Client: The target is a bacterial HicA-family toxin, part of a toxin-antitoxin system: MAQIDKLIRKAIENPKNVRFSELCKLCEYSGMVLRQGDGSHKVYTRKEPPAFSLSLQEKDGMAKAYQVRQLINKLIELELIR

The starting binder is an antibody Fv: VH: QVQLQESGPGLVKPSETLSLTCTVSGGSVDSDWVNWGWIRQPPGKGLEWIGSIDVDRITKYNPSLKSRVTISVDTSKNQFSLKMNSMTAADTAVYYCARQHTIIKRGGPILRLHYFDYWGQGTLVTVSS VL: QSALTQPPSVSGAPGQRVAISCTGSSANINPRNNVHWYQQLPRTAPKLLIYGSSYRASGVPDRFSGSQSGTSASLVITGLQPEDEADYFCQSYDSSLKASVFGTGTKVTVL

Modelled complex:
Amino acid sequence: MAQIDKLIRKAIENPKNVRFSELCKLCEYSGMVLRQGDGSHKVYTRKEPPAFSLSLQEKDGMAKAYQVRQLINKLIELELIR
Amino acid sequence: QVQLQESGPGLVKPSETLSLTCTVSGGSVDSDWVNWGWIRQPPGKGLEWIGSIDVDRITKYNPSLKSRVTISVDTSKNQFSLKMNSMTAADTAVYYCARQHTIIKRGGPILRLHYFDYWGQGTLVTVSS
Amino acid sequence: QSALTQPPSVSGAPGQRVAISCTGSSANINPRNNVHWYQQLPRTAPKLLIYGSSYRASGVPDRFSGSQSGTSASLVITGLQPEDEADYFCQSYDSSLKASVFGTGTKVTVL
């Protein structure tokens, strides 16, 4: 819990400085499961309503900043982080 | 500090398209967790939010205006713009551009705050033959 | 038209206390959607006064205060000054409309 909270704070403070593995952890924290893909391209899906999917792509070990923002905005909209 | 300045024509003929530009200085139009918004005020009346755009080019529009409004960003000039089609006399107003914060950064709960901290001076747009 | 409701006007003598109400709905005033306040002096742009229901913007005197309860919010001006004569607007985010909404506006008159 405390490490996930720190990761959420990191993602908010600097979306450009989030590793791809860290973005994947955030998806898993939110109850999303890997639906397809591996390595540098993964699709995570939240099946529990409200359902949604995110397509994630790695670049040089890092997450793309817009995908970090997409996830954070969705988590706040759905009240899944506080 | 961040400053916003509207530019564009003050007079628009009925049925034509309004085109306004807001120049941002002292900050970047590509800043995280802010929206760049347009708000208007008919003479002697209240404020009406038109719409906004974020760093990822996601737009949100007032449902009553959505069918005729487009907001866009030009990063090379550090500007954002408003186009509004099919202008009528009812669209006569002072038009403001403004920066909107979206996320509170205090310790404690993460909250979505949608407040406008910097505003342009406004530009009067009159719709008249 | 979706707007937050404010009284059209309030008045007070210098030094007095005035309060401006802002009434919305559960979709636009709630613990997650706070209320912000703007002061608009004649022929000028609005200026942020209060954000997050109770935080004063930089440079705003402490005689301005805000609060929120239920689906309503309030702006209070104590020690009313002649320069406080202006229009005041509340604003929030409406989750149902996914839109920013402004209040109807209140003219404060200093007697």
């Amino acid at each position: 819990m405390a490490q996930i909270d720190k990761l959420i704070r990191k993602a908010i403070e600097n979306p450009k400085n989030v590793r791809f593995s860290e973005l994947c952890k955030l998806c898993e924290y939110s109850g999303m499961v890997l639906r397809q893909g591996d390595g540098s391209h993964k699709v995570y899906t939240r099946k529990e309503p409200p359902a949604f999917s995110l397509s994630l792509q790695e670049k040089d070990g890092m997450a793309k900043a817009y995908q970090v923002r997409q996830l954070i905005n969705k988590l706040i909209e759905l009240e899944l982080i506080r | 500090q961040v400053q916003l300045q509207e530019s564009g024509p003050g007079l628009v003929k009925p049925s034509e398209t309004l085109s306004l530009t807001c120049t941002v200085s002292g900050g970047s139009v590509d800043s995280d967790w802010v929206n760049w918004g347009w708000i208007r005020q008919p003479p002697g009346k209240g404020l009406e939010w038109i719409g906004s755009i974020d760093v990822d080019r996601i737009t949100k529009y007032n449902p009553s205006l959505k069918s005729r409004v487009t907001i866009s960003v030009d990063t090379s000039k550090n500007q954002f713009s408003l186009k509004m089609n099919s202008m009528t006399a009812a669209d006569t107003a002072v038009y403001y551009c403004a920066r909107q914060h979206t996320i509170i950064k205090r310790g404690g709960p993460i909250l979505r705050l949608h407040y406008f901290d910097y505003w342009g001076q406004g530009t009067l747009v009159t719709v008249s033959s | 038209q979706s707007a937050l409701t404010q009284p059209p006007s309030v008045s007070g003598a210098p030094g007095q206390r005035v309060a401006i109400s802002c009434t919305g709905s559960s979709a636009n005033i709630n613990p997650r959607n706070n209320v912000h306040w703007y002061q608009q002096l004649p022929r000028t742009a609005p200026k942020l006064l209060i954000y997050g229901s109770s935080y004063r913007a930089s440079g705003v005197p402490d005689r301005f205060s805000g609060s929120q309860s239920g689906t309503s919010a309030s702006l209070v001006i104590t020690g009313l000054q002649p320069e406080d004569e202006a229009d005041y607007f509340c604003q929030s985010y409406d989750s149902s409309l996914k839109a920013s909404v402004f209040g109807t506006g209140t003219k404060v008159t200093v007697l």

How does it sit on the toxin?

Consultant: Every structure and outcome here is computed, and none is measured. Binder residues carry H: for heavy or L: for light, target residues have no prefix, and numbering runs sequentially along each chain.

H:Asp32 and H:Asp56 form salt bridges with Arg69 and rest against Pro15 and Tyr66, respectively. H:Val55 also leans on Arg69. H:Trp33 hydrogen-bonds to the Ile12 backbone and lies among Ile12, Pro15, Arg69 and Ile72. From CDR-H3, H:Ile103, H:Ile110 and H:Arg112 cover Ile76, with H:Ile110 also reaching Ile12 and Arg82. L:Arg32 sits against Glu79.

Client: Does the variant with H:D32F, H:W33N, H:V55E and L:R32T bind more tightly than this first template?

Consultant: No, predicted binding is far weaker, and the variant cannot be placed reliably. The mutations remove an acid paired with Arg69 and the broad tryptophan ring, while altering contacts with Arg69 and Glu79. Any could contribute. The template stays.

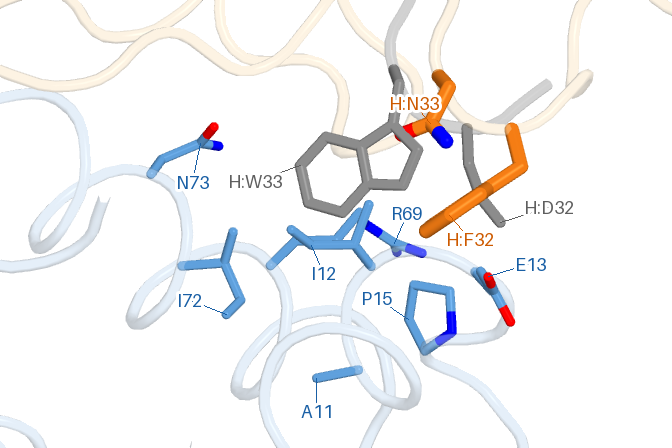
H:W33N and H:D32F overlaid on the template's pose, with old side chains gray, new ones orange, and target residues including Ile12, Pro15 and Arg69 blue. Each close-up shows one of several predicted models, with close polar atoms joined by dashes; the description keeps to bonds found in a majority of the models.

Client: Tell me what H:V55I with L:R32K does to affinity.

Consultant: It raises predicted affinity, making this the new template. In CDR-H2, H:Ile55 keeps the contact with Arg69, while H:Val55's partner mutation in CDR-L1 leaves L:Lys32 only grazing Glu79. Isoleucine's extra carbon may cover the arginine's aliphatic stem better, but the trial doesn't separate the mutations.

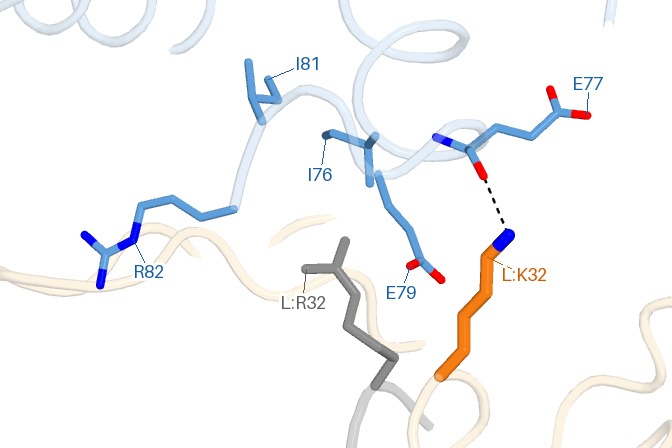
L:R32K near target Ile76, Glu77 and Glu79.

Client: Is binding gained or reduced with H:D32E?

Consultant: Neither; it is predicted to stay about the same, so the template keeps aspartate. Glutamate makes the same Pro15 contact and Arg69 salt bridge, suggesting that this CDR-H1 position accommodates either length of acid.

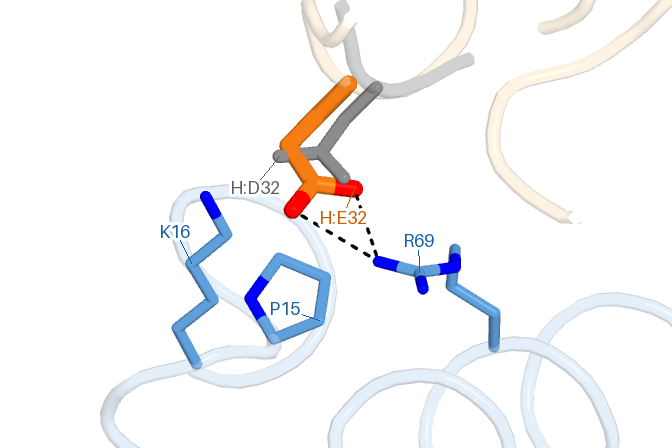
H:D32E beside target Pro15, Lys16 and Arg69.

Client: Suppose someone swaps in H:I55V, H:K60F, H:K105E and H:P109I. Is that an upgrade?

Consultant: No, a large predicted downgrade, with no dependable pose. H:Ile55 shrinks beside Arg69, and H:Pro109, which brushes Arg82, loses its rigid ring. Neither lysine has a lasting target contact, so replacing them might act through charge or loop shape. None is kept.

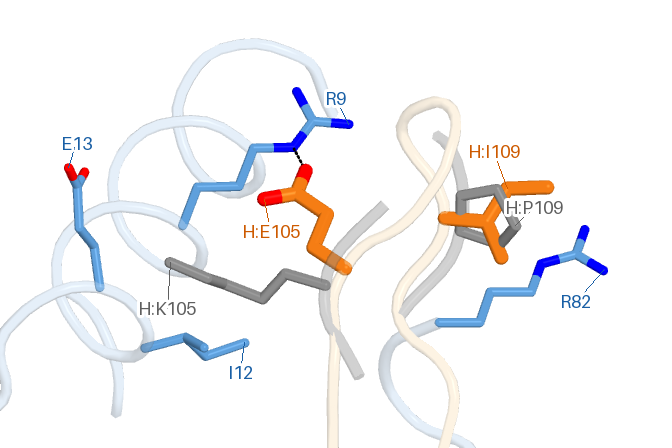
H:K105E and H:P109I with target Arg9, Glu13 and Arg82.

Client: Do H:G108D and H:I110Y strengthen binding?

Consultant: No, modelled binding gets weaker, and the template stands. H:Asp108 bridges to Arg9, where glycine only skims Arg82, and H:Tyr110 keeps the Ile12 contact while adding a hydrogen bond to Glu13. Those gains don't explain the decline; perhaps they fail to repay the cost of stripping water from polar groups.

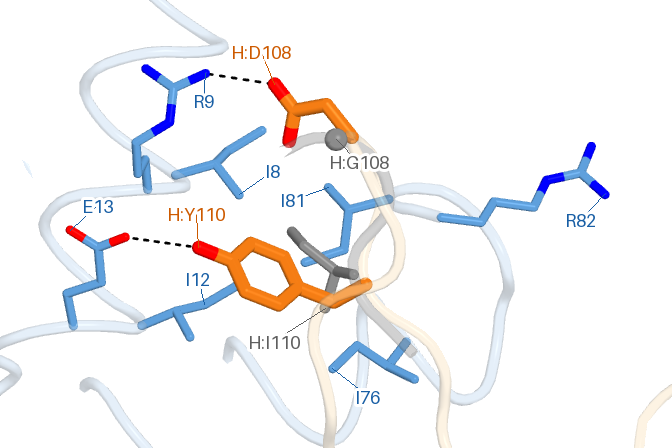
H:I110Y and H:G108D among target Arg9, Ile12, Glu13 and Arg82.

Client: Predict the direction in which H:D56V and H:P109T shift affinity.

Consultant: Downward; affinity is expected to drop, so neither is kept. H:Val56 lies against Arg69 and Gln70, giving up the salt bridge and the Tyr66 contact, and H:Thr109 brushes Arg9 instead of Arg82. The binder shifts: H:Asp54 gains a hydrogen bond to Asn73, H:Thr102 meets Ile76 and H:Ile103 meets Ile12, but H:Asp32 and H:Trp33 leave Pro15. The new contacts apparently don't cover the losses.

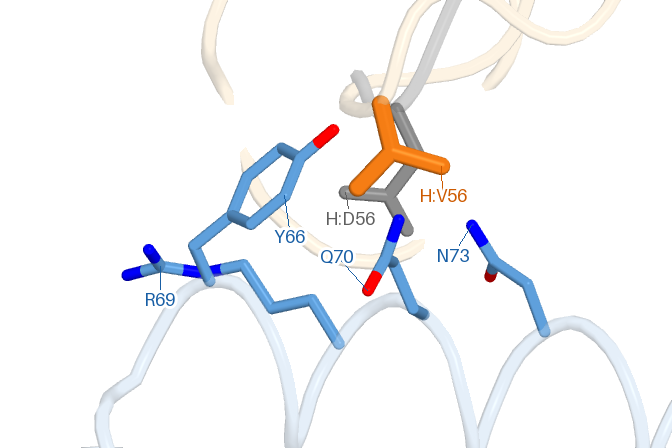
H:D56V near target Tyr66, Arg69 and Gln70, with the old binder overlaid on the new pose.

Client: Does the H:D56N and H:K105W variant bind more tightly than the template?

Consultant: No, computed binding is much weaker, and its placement is uncertain. Asparagine resembles H:Asp56 in shape but lacks the charge that pairs with Arg69. That is a plausible cause, though a bulky tryptophan replacing the unengaged H:Lys105 could also interfere. The template holds.

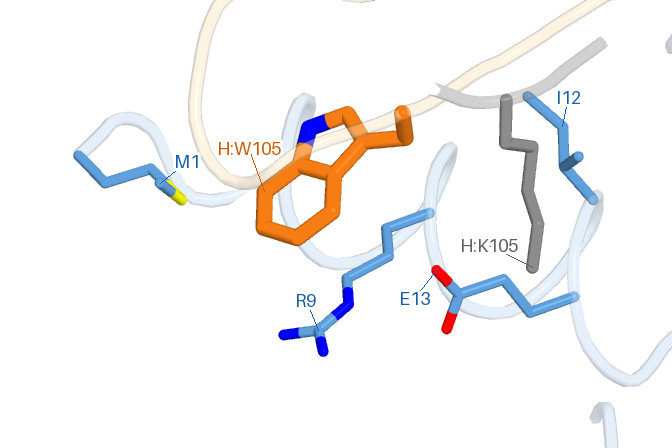
H:K105W with target Arg9, Ile12 and Glu13.

Client: What do H:I55L and H:D117E do to affinity?

Consultant: They lower it sharply in the prediction, leaving no trustworthy pose, and both are dropped. Leucine branches differently from isoleucine and may fit Arg69 poorly. H:Asp117 has no stable target contact but might support the base of CDR-H3. The contacts alone don't explain so large an effect.

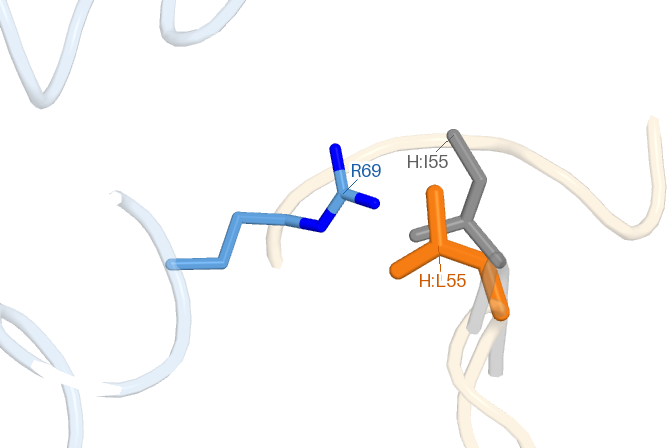
H:I55L beside target Arg69.

Client: Is binding gained or reduced with H:D32V and H:K105F?

Consultant: Greatly reduced, by prediction, with no settled arrangement on the target. Valine cannot reproduce the salt bridge from H:Asp32 to Arg69, which glutamate preserves. That suggests the charge matters, although phenylalanine at the previously unengaged position H:105 may share the blame. The template stays.

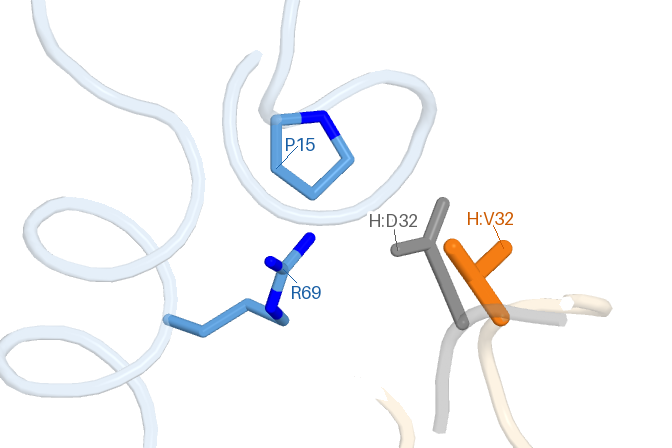
H:D32V overlaid on the template's pose, near target Pro15 and Arg69.

Client: Would swapping in H:D56E, H:R106N, H:G108Y and H:P109L be an upgrade?

Consultant: No, a predicted downgrade, so none carries forward. H:Glu56 retains both the Tyr66 contact and the Arg69 salt bridge. In CDR-H3, H:Asn106 loses a faint contact with Arg9, H:Leu109 loses one with Arg82, and H:Tyr108 merely skims both, where glycine skims Arg82. These small differences point to no clear cause.

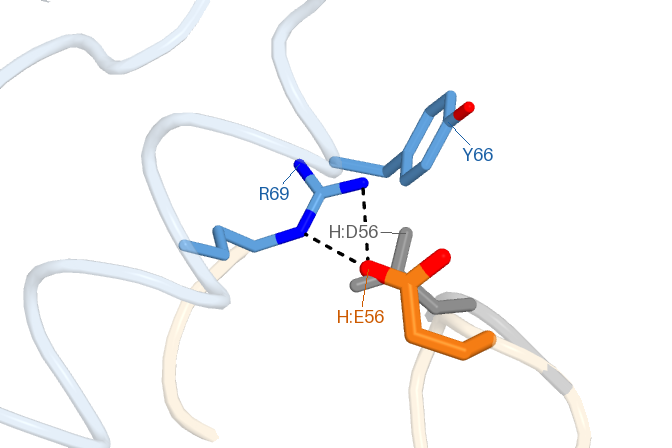
H:D56E beside target Tyr66 and Arg69.

Client: Do H:D32E, H:H101K, H:I103L and H:K105I strengthen binding?

Consultant: Yes, they strengthen predicted binding, and all four enter the template. H:Glu32 keeps Pro15 and Arg69, H:Leu103 stays on Ile76, and H:Lys101, like the histidine, makes no lasting contact. H:Ile105 now lightly touches Ile12 and Glu13, while H:Trp33 loses Pro15. Since H:D32E alone changes little, the gain probably involves the CDR-H3 mutations, perhaps through better nonpolar fit.

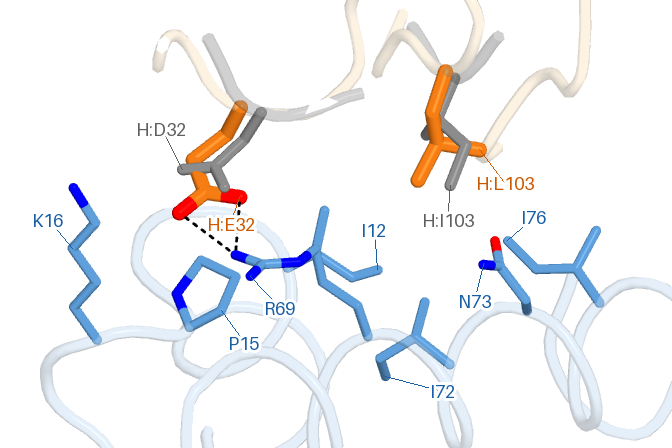
H:D32E and H:I103L with target Ile12, Pro15, Arg69 and Ile76.

Client: Which way do H:W33T, H:G108L, H:I110L and H:R112E shift affinity?

Consultant: Steeply downward in the prediction, with no reliable pose, so the template is unchanged. Threonine is probably too small to span Ile12, Arg69 and Ile72 as tryptophan does. The other mutations add bulk near Arg82, reshape a side chain against Ile12 and Arg82, and reverse the charge of one lying on Ile76. Their effects can't be separated.

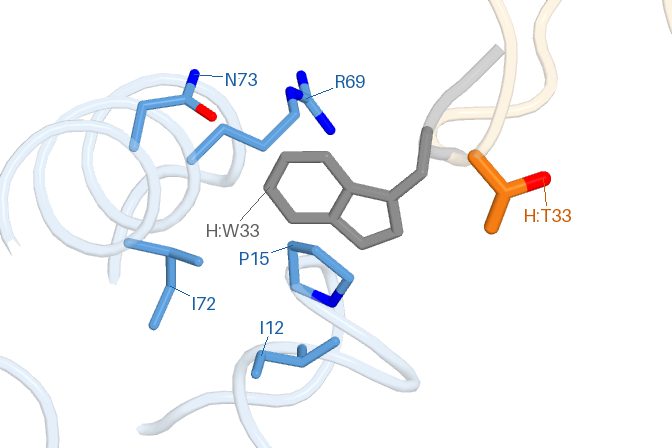
H:W33T overlaid on the template's pose, among target Ile12, Arg69 and Ile72.

Client: Does the H:D30G variant bind more tightly than the template?

Consultant: No, modelled binding is far weaker, so aspartate stays. H:Asp30 only grazes Lys16, and glycine makes no persistent contact, which hardly explains the size of the loss. The acid may offer longer-range attraction or help hold CDR-H1 in shape.

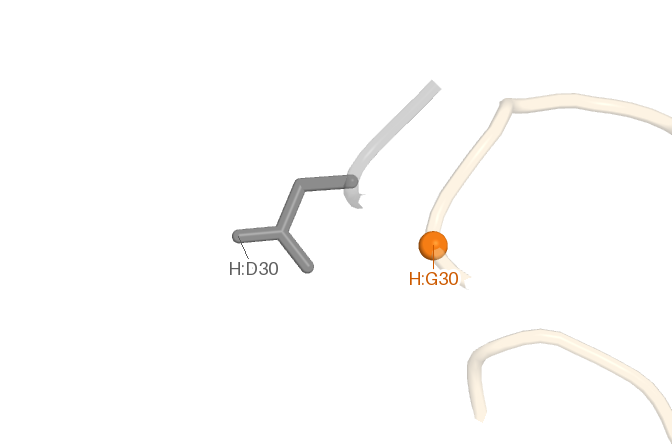
H:D30G, with no target residue near enough to be drawn.

Client: Tell me what H:I110G does to affinity.

Consultant: It greatly lowers predicted affinity, and the binder has no well-defined position. H:Ile110 rests on Ile12 and Arg82, and glycine removes that side chain entirely. This single mutation shows the position matters, probably through nonpolar packing, though added loop flexibility could contribute. Isoleucine stays.

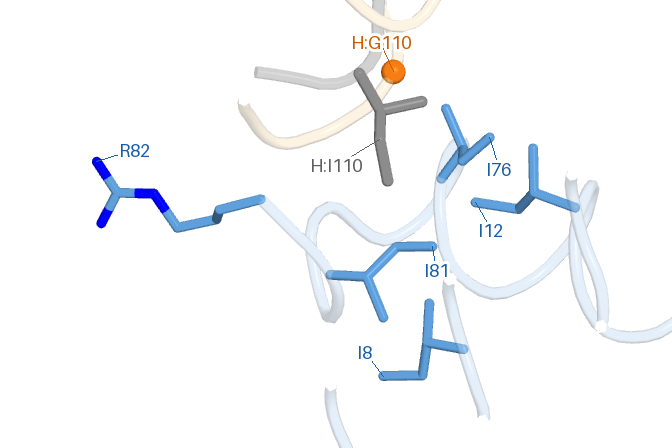
H:I110G among target Ile12, Ile76, Ile81 and Arg82.

Client: Is binding gained or reduced with H:D30H and H:I105L?

Consultant: Reduced, as computed, and neither is kept. H:Leu105 sits more fully against Ile12 and Glu13 than isoleucine does, while H:His30 loses the slight Lys16 contact. Given the glycine result, losing H:Asp30 is a reasonable suspect, but this trial doesn't isolate it.

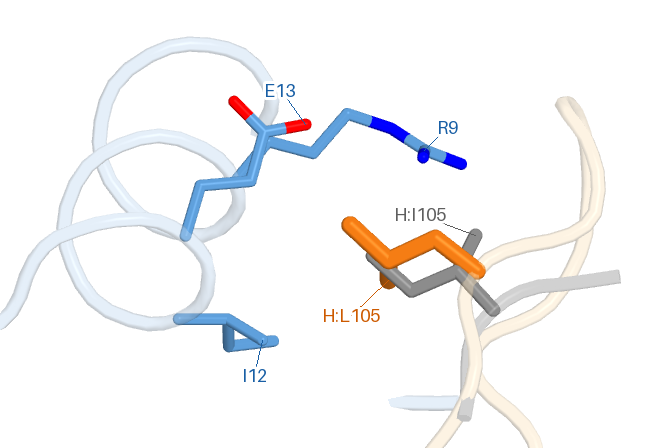
H:I105L near target Arg9, Ile12 and Glu13.

Client: Suppose someone puts in H:I55V and H:L103I. Is that an upgrade?

Consultant: No, a predicted downgrade, and the template stands. Both restore starting residues, and they still contact Arg69 and Ile76, respectively. With the partners unchanged, the difference may lie in how closely each side chain's size and branching fit the surface.

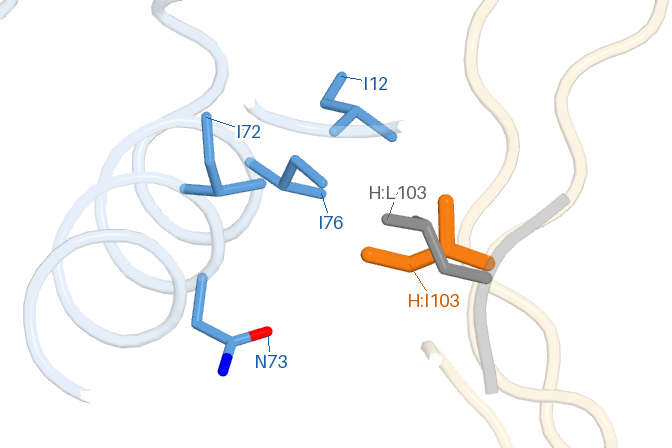
H:L103I with target Ile12, Ile72, Asn73 and Ile76.

Client: Does H:P109R strengthen binding?

Consultant: Yes, predicted binding strengthens, and arginine joins the template. Where proline brushes Arg82, H:Arg109 puts a positive charge near it, which would ordinarily repel. Elsewhere, H:Ile105 gains a contact with Arg9. The loop may settle more favorably with arginine, though the local contact doesn't explain the gain.

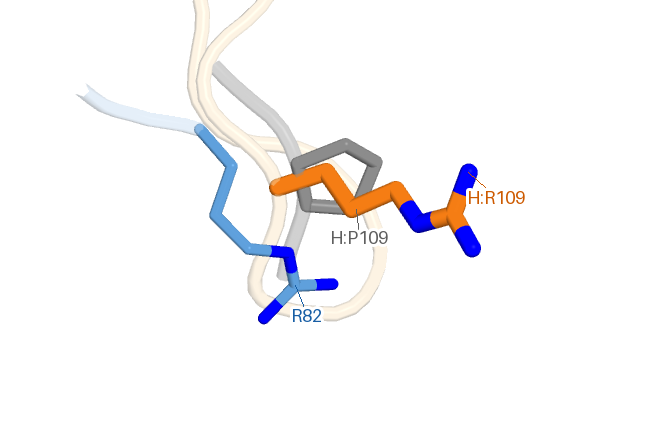
H:P109R beside target Arg82.

Client: Predict how H:D56R, H:R109L, H:I110L and H:R112Y shift affinity.

Consultant: Far downward in the prediction, without a credible pose, so none is kept. H:Arg56 replaces an acid paired with Arg69 by a like charge, and the helpful H:Arg109 near Arg82 is gone. The other mutations alter H:Ile110, nestled among Ile12, Ile76, Ile81 and Arg82, and H:Arg112, which hydrogen-bonds to Asn73 and lies on Ile76. Several losses may add up.

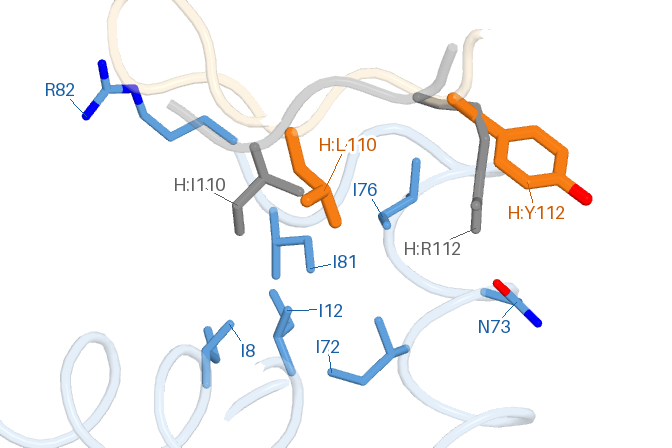
H:I110L and H:R112Y overlaid on the template's pose, near target Ile12, Asn73, Ile76 and Arg82.

Client: Which design is best overall?

Consultant: The template carrying H:D32E, H:V55I, H:H101K, H:I103L, H:K105I, H:P109R and L:R32K. It is predicted to bind far better than the start, with a confidently modelled interface. Its sequence is: VH: QVQLQESGPGLVKPSETLSLTCTVSGGSVDSEWVNWGWIRQPPGKGLEWIGSIDIDRITKYNPSLKSRVTISVDTSKNQFSLKMNSMTAADTAVYYCARQKTLIIRGGRILRLHYFDYWGQGTLVTVSS VL: QSALTQPPSVSGAPGQRVAISCTGSSANINPKNNVHWYQQLPRTAPKLLIYGSSYRASGVPDRFSGSQSGTSASLVITGLQPEDEADYFCQSYDSSLKASVFGTGTKVTVL

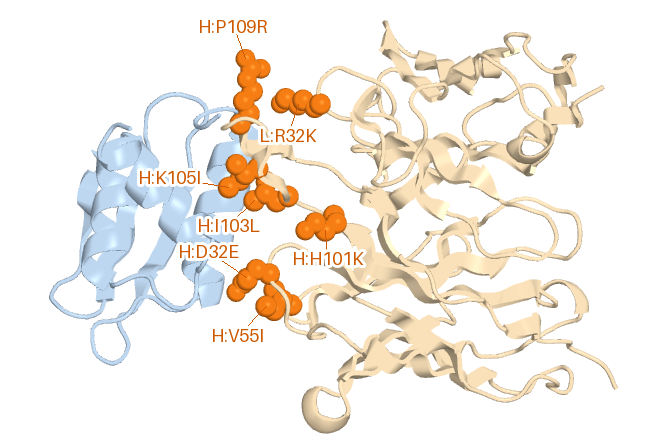
The whole final complex, with the target pale blue, the binder pale orange and side chains that differ from the start as orange spheres.

Client: What does this target want from a binder?

Consultant: The predictions favor surrounding Arg69 with acids at H:32 and H:56 and nonpolar contact from H:Ile55 and H:Trp33. Either acid serves at H:32, while the best design keeps aspartate at H:56. The tryptophan also hydrogen-bonds to the Ile12 backbone and covers Ile12, Ile72 and Asn73.

They also favor aliphatic side chains against the target's isoleucines: H:Leu103 on Ile12 and Ile76, and especially H:Ile110, which reaches Ile81 and Arg82 as well. Around these, H:Ile105 meets Arg9, H:Arg112 engages Asn73 and Ile76, and L:Lys32 forms a salt bridge with Glu79 in the final model. Arginine is favored at H:109 despite the neighboring positive charge.

The clearest things to avoid are glycine in place of H:Asp30 or H:Ile110, each very costly on its own. The predictions also disfavor removing either acid at Arg69 or shrinking H:Trp33, though that evidence comes from combined mutations. Extra polar contacts at the edge don't guarantee a predicted gain, and the favored designs all keep both the acids around Arg69 and the nonpolar cover over Ile12 and Ile76.